Mutating a nanobody against a bacterial glyoxalase-like protein

The target is a glyoxalase-like domain-containing protein from bacteria.

Target sequence: MKLNLLVIRTQEPELLKAQHELLGMNFEYHKHEKGPYHYACETNGFVFEIYPLTKSMTVADASLRLGFDVRNLPQTIEILKETNWKILSDIQKTPWGQTAVIQDLDGRKVELKDKIL

Starting nanobody, numbered sequentially along the chain: EVQLVESGGGVVQPGGSLRLSCAASGSISSKSVMAWYRQAPGKQRELVALITQKGGTLSADSVKGRFTISRVNAKDTVYLQMNSLRPEDTALYYCYMILFSKSSFSIYWGQGTLVTVSS

Here is the predicted structure of the unmutated complex.
Amino acid sequence: MKLNLLVIRTQEPELLKAQHELLGMNFEYHKHEKGPYHYACETNGFVFEIYPLTKSMTVADASLRLGFDVRNLPQTIEILKETNWKILSDIQKTPWGQTAVIQDLDGRKVELKDKIL
Amino acid sequence: EVQLVESGGGVVQPGGSLRLSCAASGSISSKSVMAWYRQAPGKQRELVALITQKGGTLSADSVKGRFTISRVNAKDTVYLQMNSLRPEDTALYYCYMILFSKSSFSIYWGQGTLVTVSS
């Protein structure tokens, strides 16, 4: 069993997509059958999707915490400081490597981990 | 509001070079991230390269080493120097800007300039 899909929902799909494009993600705009149009980014069989809120939702769920590996964490953080990403924790050494924590427009925390390839 | 006007597209042979320009017109009083996107026939629009107000850059892996983004803030202009062009670089190229304010941001798109790479 492996995780192959993650869907997050937002009142601002275009703006949240733009935030993730600043991380280097590429999105397709499409829909499945009778579902709403949404943005999808696929890498190695894993699909990350940005959907609009459902009719019953009044706010986005900010409780989800995401994690991404990035090739050059120092460069990435310096770029993100000039954007609408909030830097909650600048680069820190941990037993698991160098990490930083950023926050999206909905308040979700995103952990970035330096990954040398 | 803000309008983005691209120029410099055209037809070029494989291995050739082009320089795209995009000038922002209108009122700009906030910091910005500027970028180039492209859309090839039958494909979705994709980010090619971006540049921050202070000159930090990020490029798609498919163009690294061949394309260079730059900006001249005094002219509100961004450039894309495209070298070693390949047929797969054929696309409509769009200028893009995120303009940041105190509590918000706005996104602007240009109309696009066509680049055709063919023999």

All structures and outcomes here are model predictions, and none comes from an experiment.

What does p.Leu58Arg do in the nanobody's CDR2, where the leucine only grazes target Leu22, Gly24 and Ile79? Predicted affinity increases greatly, and this mutant becomes the parent, the design on which further mutations are made. Arg58 hydrogen-bonds to target Thr76 and the Leu22 backbone and rests against Leu23, although nanobody Lys31 and Leu50 lose some packing. The long arginine probably reaches polar groups with which leucine cannot bond.

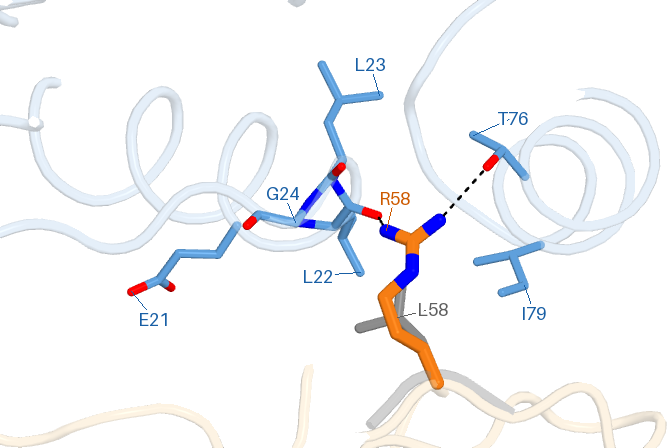
Position 58 in p.Leu58Arg, with the old side chain gray, the new one orange, and target residues including Leu22, Leu23 and Thr76 blue. Each close-up shows one of several predicted models, with close polar atoms joined by dashes; the text follows the consensus of the predictions, so the two can differ.

Thr52 in CDR2 lies against target Ile79 and Glu82 and hydrogen-bonds to the latter. What happens when p.Thr52Ser is paired with p.Arg58Val, which replaces the new arginine? There is a large decrease in predicted affinity, and the parent stays. No reliable complex is predicted. Valine cannot make arginine's side-chain hydrogen bonds and serine offers less packing surface, so either mutation could contribute.

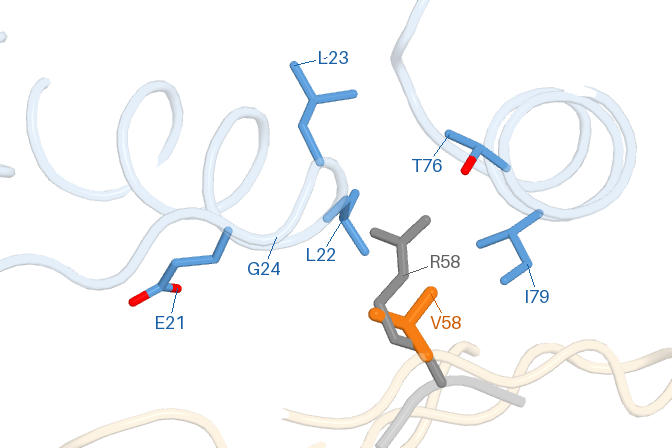
The p.Arg58Val mutation near target Leu22, Thr76 and Ile79.

How does p.Arg58Ser fare alone, putting a small polar residue where arginine meets target Leu22, Leu23 and Thr76? Predicted affinity decreases sharply, so Arg58 is retained. The mutant has no dependable binding mode. Polarity alone seems insufficient here, perhaps because serine lacks arginine's reach and charge.

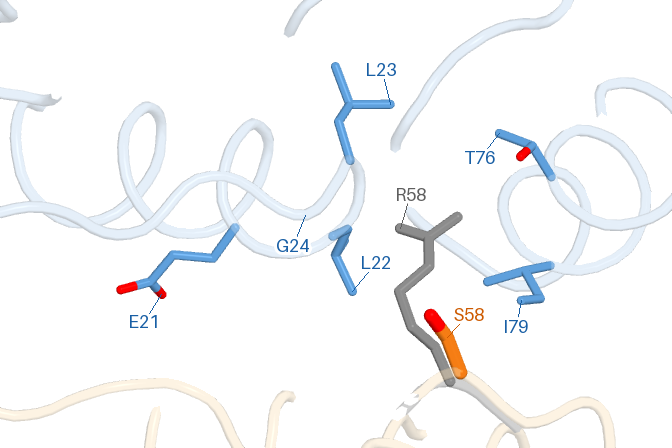
The p.Arg58Ser mutation beside target Leu22, Leu23 and Thr76.

Lys54 in CDR2 touches target Glu82 and bonds to it through the nanobody backbone, while Phe105 in CDR3 contacts target Leu15, Asn84 and Leu105. What follows from p.Lys54Asn with p.Phe105Trp? The pair is dropped after a large decrease in predicted affinity. Its placement is uncertain. Losing a positive charge beside glutamate and adding a bulkier ring are both plausible causes.

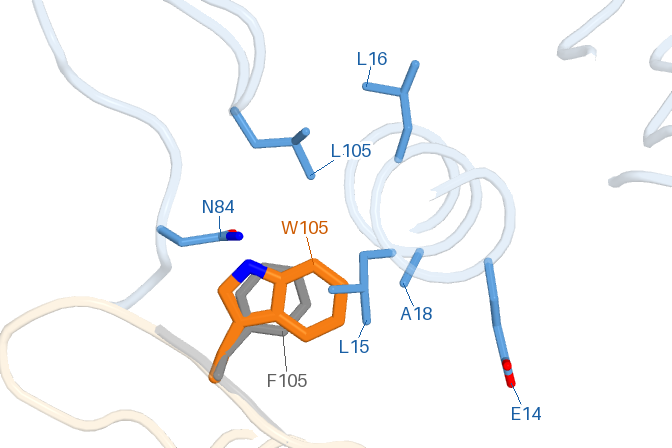
The p.Phe105Trp mutation, overlaid on the parent's pose, near target Leu15, Asn84 and Leu105.

What if p.Phe105Met replaces that ring against target Leu15, Asn84 and Leu105 with a flexible chain? Predicted affinity increases, giving a new parent. Met105 keeps only the Leu15 contact, while nanobody Arg58 gains packing against target Gly24 and Ile79. Methionine may let the whole nanobody settle more comfortably, even though it touches less of the target itself.

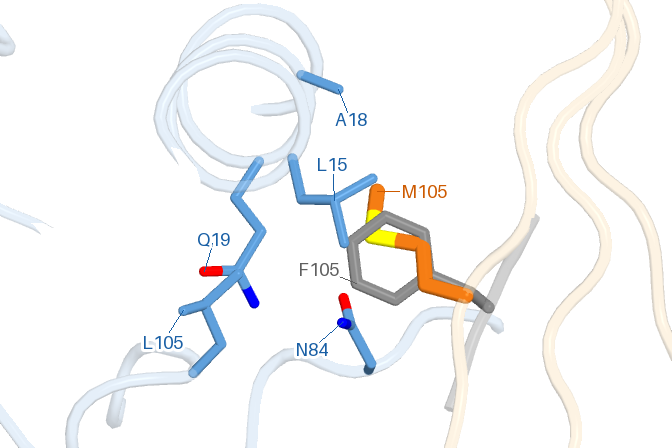
The p.Phe105Met mutation with target Leu15, Asn84 and Leu105.

Tyr96 in CDR3 brushes target Ala18 and Glu21. What is the effect of removing its hydroxyl with p.Tyr96Phe? Predicted affinity decreases, and tyrosine stays. Phe96 makes no lasting target contact, though nanobody Met105 now reaches target Gln19. These small changes do not clearly explain the loss.

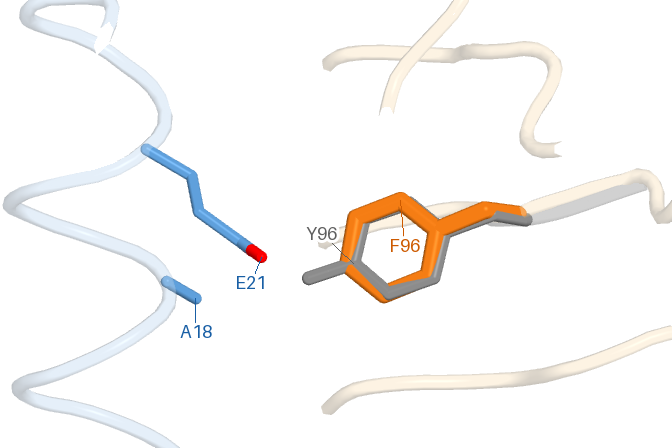
The p.Tyr96Phe mutation near target Ala18 and Glu21.

And p.Tyr96His, which puts a smaller, polar ring by the same target Ala18 and Glu21? Predicted affinity is essentially unchanged, and the parent is kept. His96 has no persistent partner on the target, and nanobody Arg58 loses its contact with target Gly24. Tyrosine's faint contacts appear dispensable.

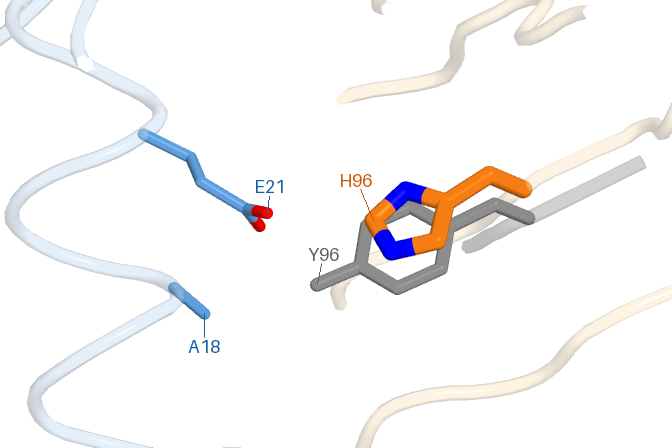
The p.Tyr96His mutation near target Ala18 and Glu21.

In the current parent's CDR2, Leu50 leans on target Leu22, and the Gln53 backbone bonds to target Glu82. How does p.Leu50Asp with p.Gln53Tyr compare? Predicted affinity decreases steeply, and neither is adopted. No convincing complex emerges. A carboxylate beside a hydrophobic leucine could be costly, but the tyrosine's share cannot be separated out.

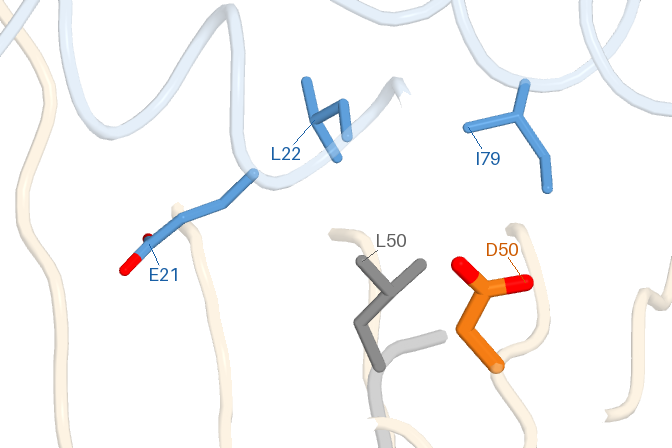
The p.Leu50Asp mutation with target Glu21, Leu22 and Ile79.

Gly56 in CDR2 just reaches target Ile79, and Ile107 in CDR3 sits against target Glu14 and Leu15. What comes of combining p.Gly56Val and p.Ile107Leu? An increase in predicted affinity carries both into the parent. Val56 presses against target Glu78 and Ile79, and Leu107 adds target Ala18 to the earlier contacts. Nanobody Arg58 gains a bond to the target Glu21 backbone, while it and Tyr37 shed some packing. Fuller coverage of the target helices probably helps, though neither mutation can be credited alone.

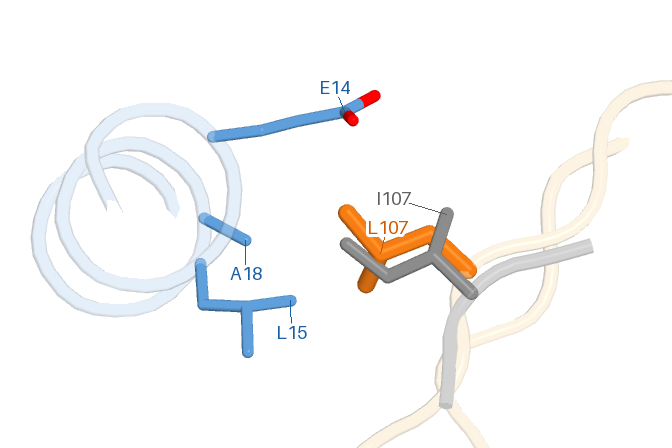
The p.Ile107Leu mutation beside target Glu14, Leu15 and Ala18.

With Leu107 now covering target Glu14, Leu15 and Ala18, what does the similarly sized but polar p.Leu107Asn do? It greatly decreases predicted affinity, so leucine remains. Asn107 hydrogen-bonds to target Glu14 but gives up the packing. Nanobody Lys31 also loses its bond to the target Thr83 backbone, and Val33 its contact with target Leu22. The new bond seems a poor trade for hydrophobic contact.

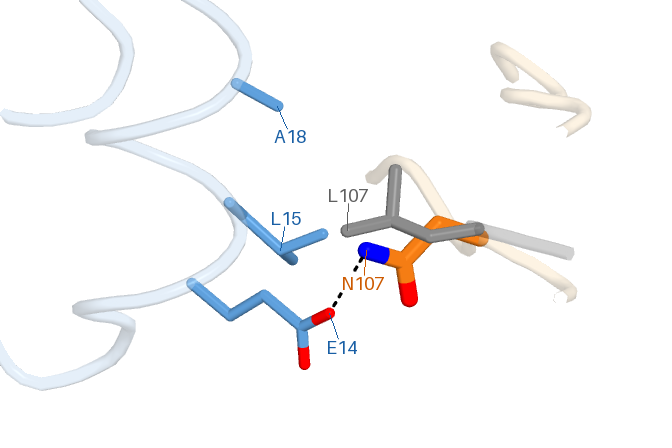
The p.Leu107Asn mutation beside target Glu14, Leu15 and Ala18.

Phe100 in CDR3 rests on target Thr83 and Asn84. What if p.Phe100Gly accompanies p.Leu107Glu, at the position facing target Glu14, Leu15 and Ala18? Predicted affinity decreases markedly, and the parent stands. Gly100 has no stable contact. Glu107 still touches target Leu15 but brings its negative charge close to Glu14, and nanobody Lys31 and Val33 lose contacts. Repulsion and the missing ring may both outweigh the contacts gained elsewhere.

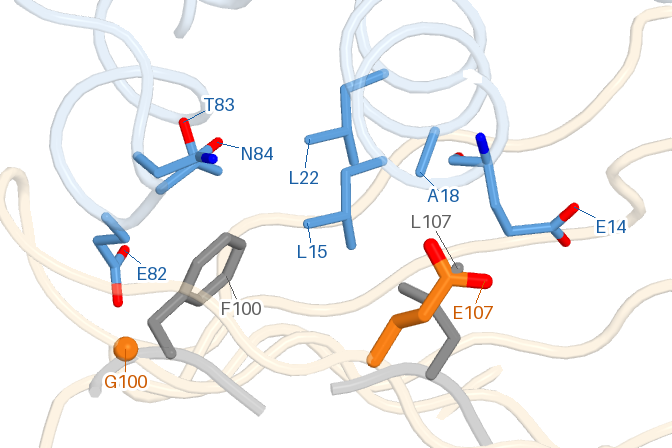
The p.Leu107Glu and p.Phe100Gly mutations with target Glu14, Leu15, Thr83 and Asn84.

What happens when p.Tyr96Ser removes the ring that skims target Ala18 and Glu21? Predicted affinity holds about level, and the parent is unchanged. Ser96 has no consistent target contact, while nanobody Tyr37 regains packing against target Glu21. A ring seems unnecessary. Since serine and histidine are tolerated and phenylalanine is less so, this position may prefer a polar group.

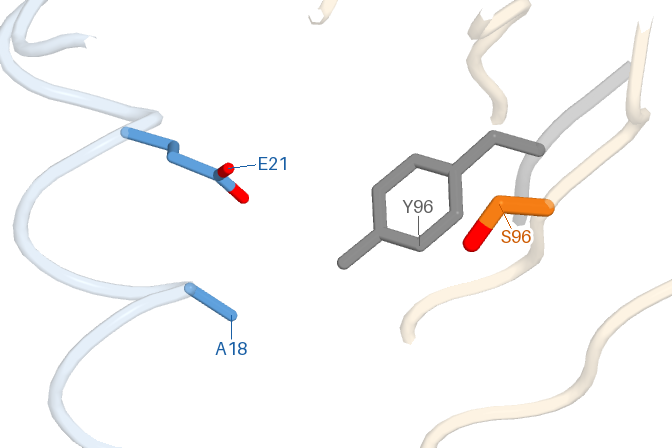
The p.Tyr96Ser mutation near target Ala18 and Glu21.

Val33 in CDR1 nestles against target Leu22. What does the extra carbon of p.Val33Ile bring? Predicted affinity hardly moves, and valine is kept. Ile33 touches target Thr83 as well as Leu22, but nanobody Lys31 loses its packing and hydrogen bond with Thr83. The gain and loss may cancel.

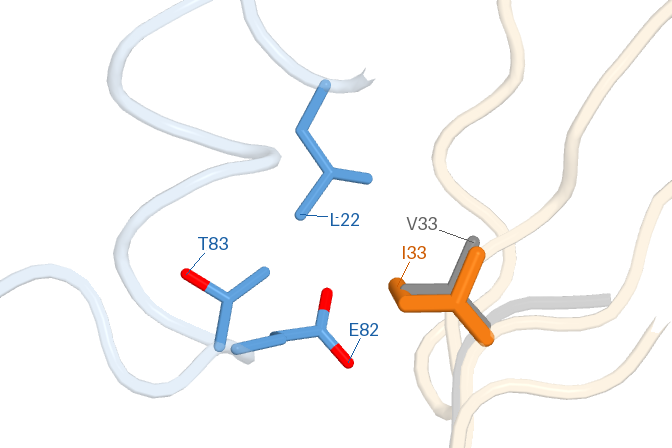
The p.Val33Ile mutation with target Leu22, Glu82 and Thr83.

How does p.Leu107Ala perform, leaving a nonpolar methyl where leucine meets target Glu14, Leu15 and Ala18? The decrease in predicted affinity is large, and the mutant is set aside. Ala107 only grazes Glu14 and Leu15, and nanobody Lys31 and Val33 again lose contacts. Taken with the asparagine result, this suggests that position 107 needs both bulk and hydrophobicity, which may also help keep CDR1 seated.

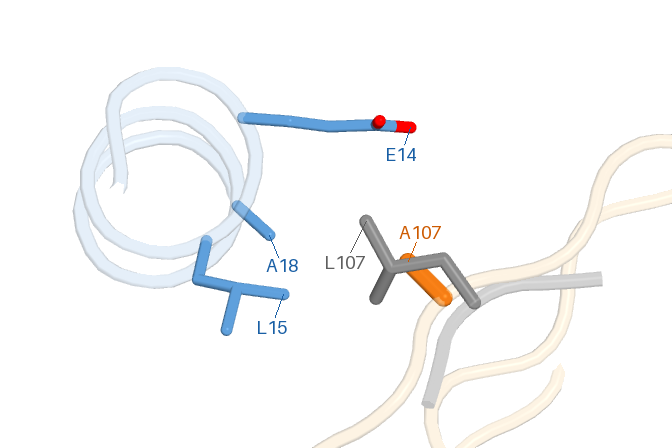
The p.Leu107Ala mutation beside target Glu14, Leu15 and Ala18.

What about p.Val33Asn, which puts an amide where valine touches target Leu22? Predicted affinity decreases strongly, so Val33 stays. The nanobody can no longer be placed with confidence. As isoleucine is tolerated, the likely problem is burying a polar group against leucine without a bonding partner.

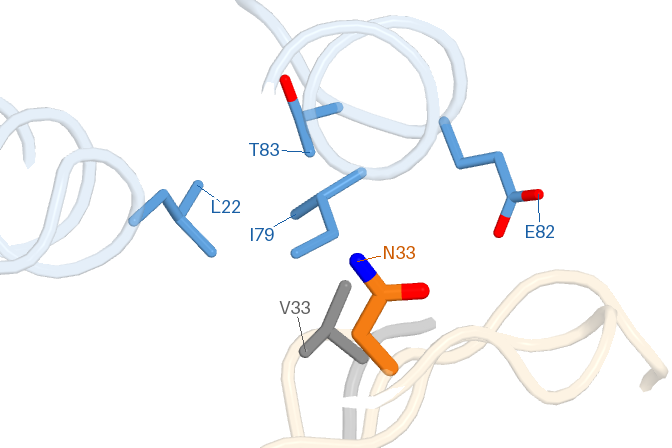
The p.Val33Asn mutation with target Leu22, Ile79 and Thr83.

The parent's Arg58 now bonds to the backbone of target Glu21 and Leu22 and lies along Gln75 and Ile79. What results from p.Arg58Leu together with p.Val33Arg, which replaces the valine against target Leu22? Predicted affinity decreases greatly, and both are discarded. The binding mode is unresolved. This reverses the earlier gain at position 58 and adds a bulky charge at a hydrophobic contact, so both mutations may hurt.

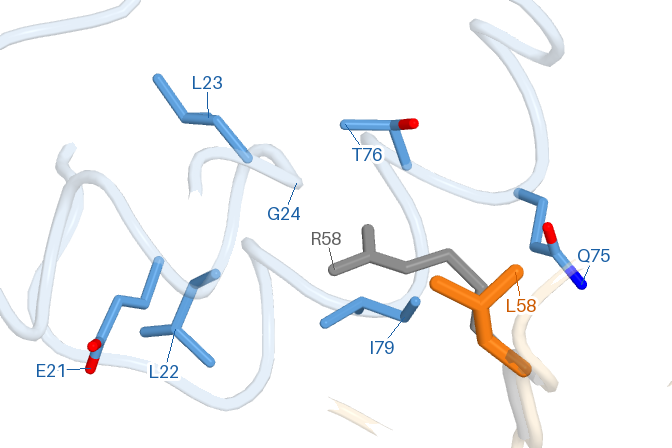
The p.Arg58Leu mutation, overlaid on the parent's pose, near target Glu21, Leu22, Gln75 and Ile79.

In CDR3, Ser104 has no regular target contact and Met105 touches target Leu15. What is the effect of p.Ser104Gly with p.Met105Phe? Predicted affinity decreases, leaving the parent in place. Phe105 recovers target Asn84 and Leu105 alongside Leu15, but nanobody Val33 loses target Leu22. This fits the earlier preference for methionine, although glycine might also loosen the loop.

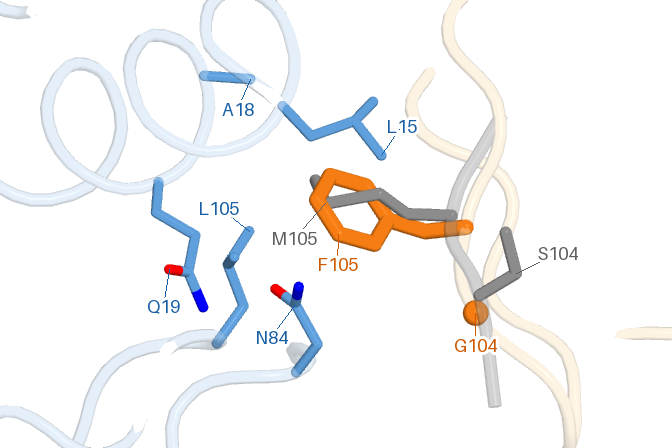
The p.Met105Phe and p.Ser104Gly mutations with target Leu15, Asn84 and Leu105.

Nanobody Thr52 and Lys54 both engage target Glu82, and Thr52 also meets Ile79. What if p.Thr52Lys and p.Lys54Tyr shift the positive charge along the loop? Predicted affinity shows a large decrease, and the pair is not kept. No trustworthy arrangement is found. Lysine may be too long for threonine's place, though the tyrosine could also be responsible.

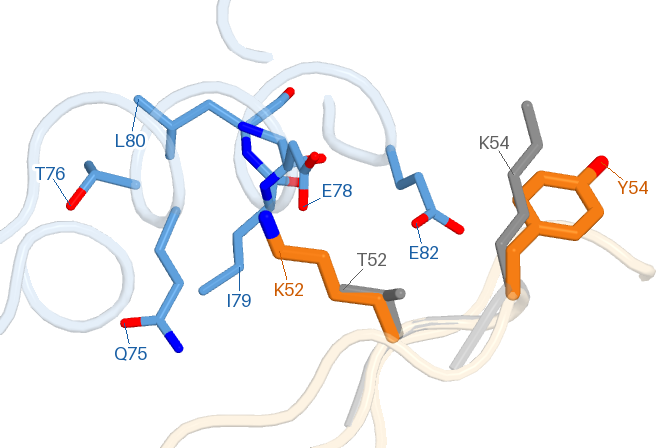
The p.Thr52Lys and p.Lys54Tyr mutations, overlaid on the parent's pose, near target Glu78, Ile79 and Glu82.

What does p.Thr52Ala do alone, given that threonine contacts target Ile79 and hydrogen-bonds to Glu82? Predicted affinity decreases, so Thr52 is retained. Ala52 scarcely reaches Glu82, and nanobody Lys31 loses its bond to the target Thr83 backbone. Threonine probably suits this spot by supplying both a hydroxyl and compact packing.

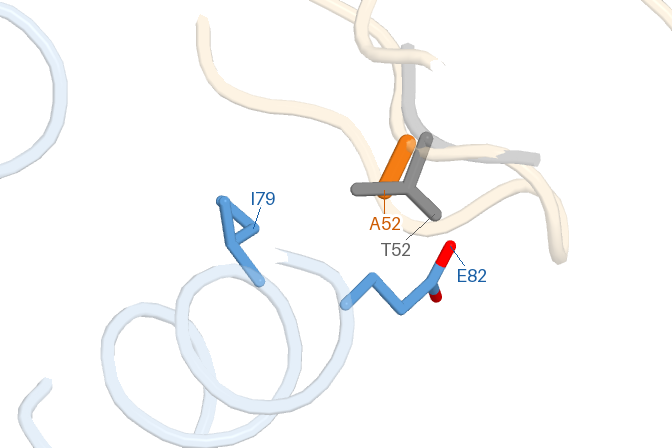
The p.Thr52Ala mutation beside target Ile79 and Glu82.

The best design overall carries p.Gly56Val, p.Leu58Arg, p.Phe105Met and p.Ile107Leu. Its predicted affinity is greatly increased over the start, and its interface is modelled with confidence.

Final sequence: EVQLVESGGGVVQPGGSLRLSCAASGSISSKSVMAWYRQAPGKQRELVALITQKGVTRSADSVKGRFTISRVNAKDTVYLQMNSLRPEDTALYYCYMILFSKSSMSLYWGQGTLVTVSS

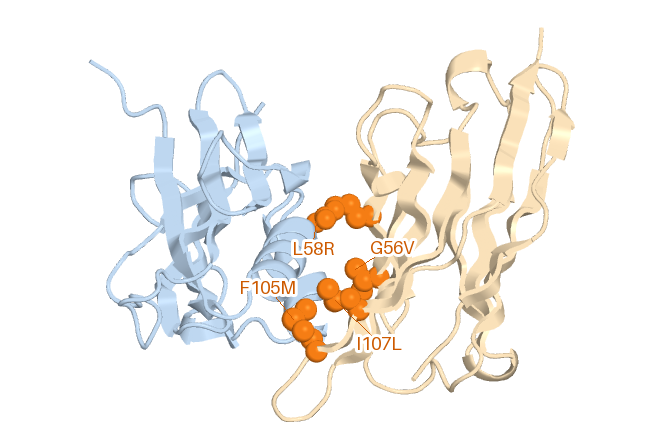
The whole final complex, with the target pale blue, the nanobody pale orange, and side chains that differ from the start as orange spheres.

The predictions favor a binder that combines hydrophobic cover of the target helices with well-placed hydrogen bonds. In CDR2, that means arginine at 58 reaching the backbone of target Glu21 and Leu22, and threonine at 52 engaging target Glu82 together with the backbone of nanobody residues 53 and 54. Nonpolar side chains are preferred at 33 (valine or isoleucine against target Leu22), at 105 (methionine over phenylalanine against target Leu15) and at 107 (leucine across target Glu14, Leu15 and Ala18).

Other modelled contacts, whose separate contributions are untested, include nanobody Val56 on target Glu78 and Ile79, Phe100 on target Thr83 and Asn84, and a salt bridge from Asp61 to target Arg71. The predictions argue against shorter side chains at 58, alanine at 52, small or polar residues at 107, a polar residue at 33, and phenylalanine at the otherwise tolerant 96. They also caution against adding a contact at the expense of others across the interface.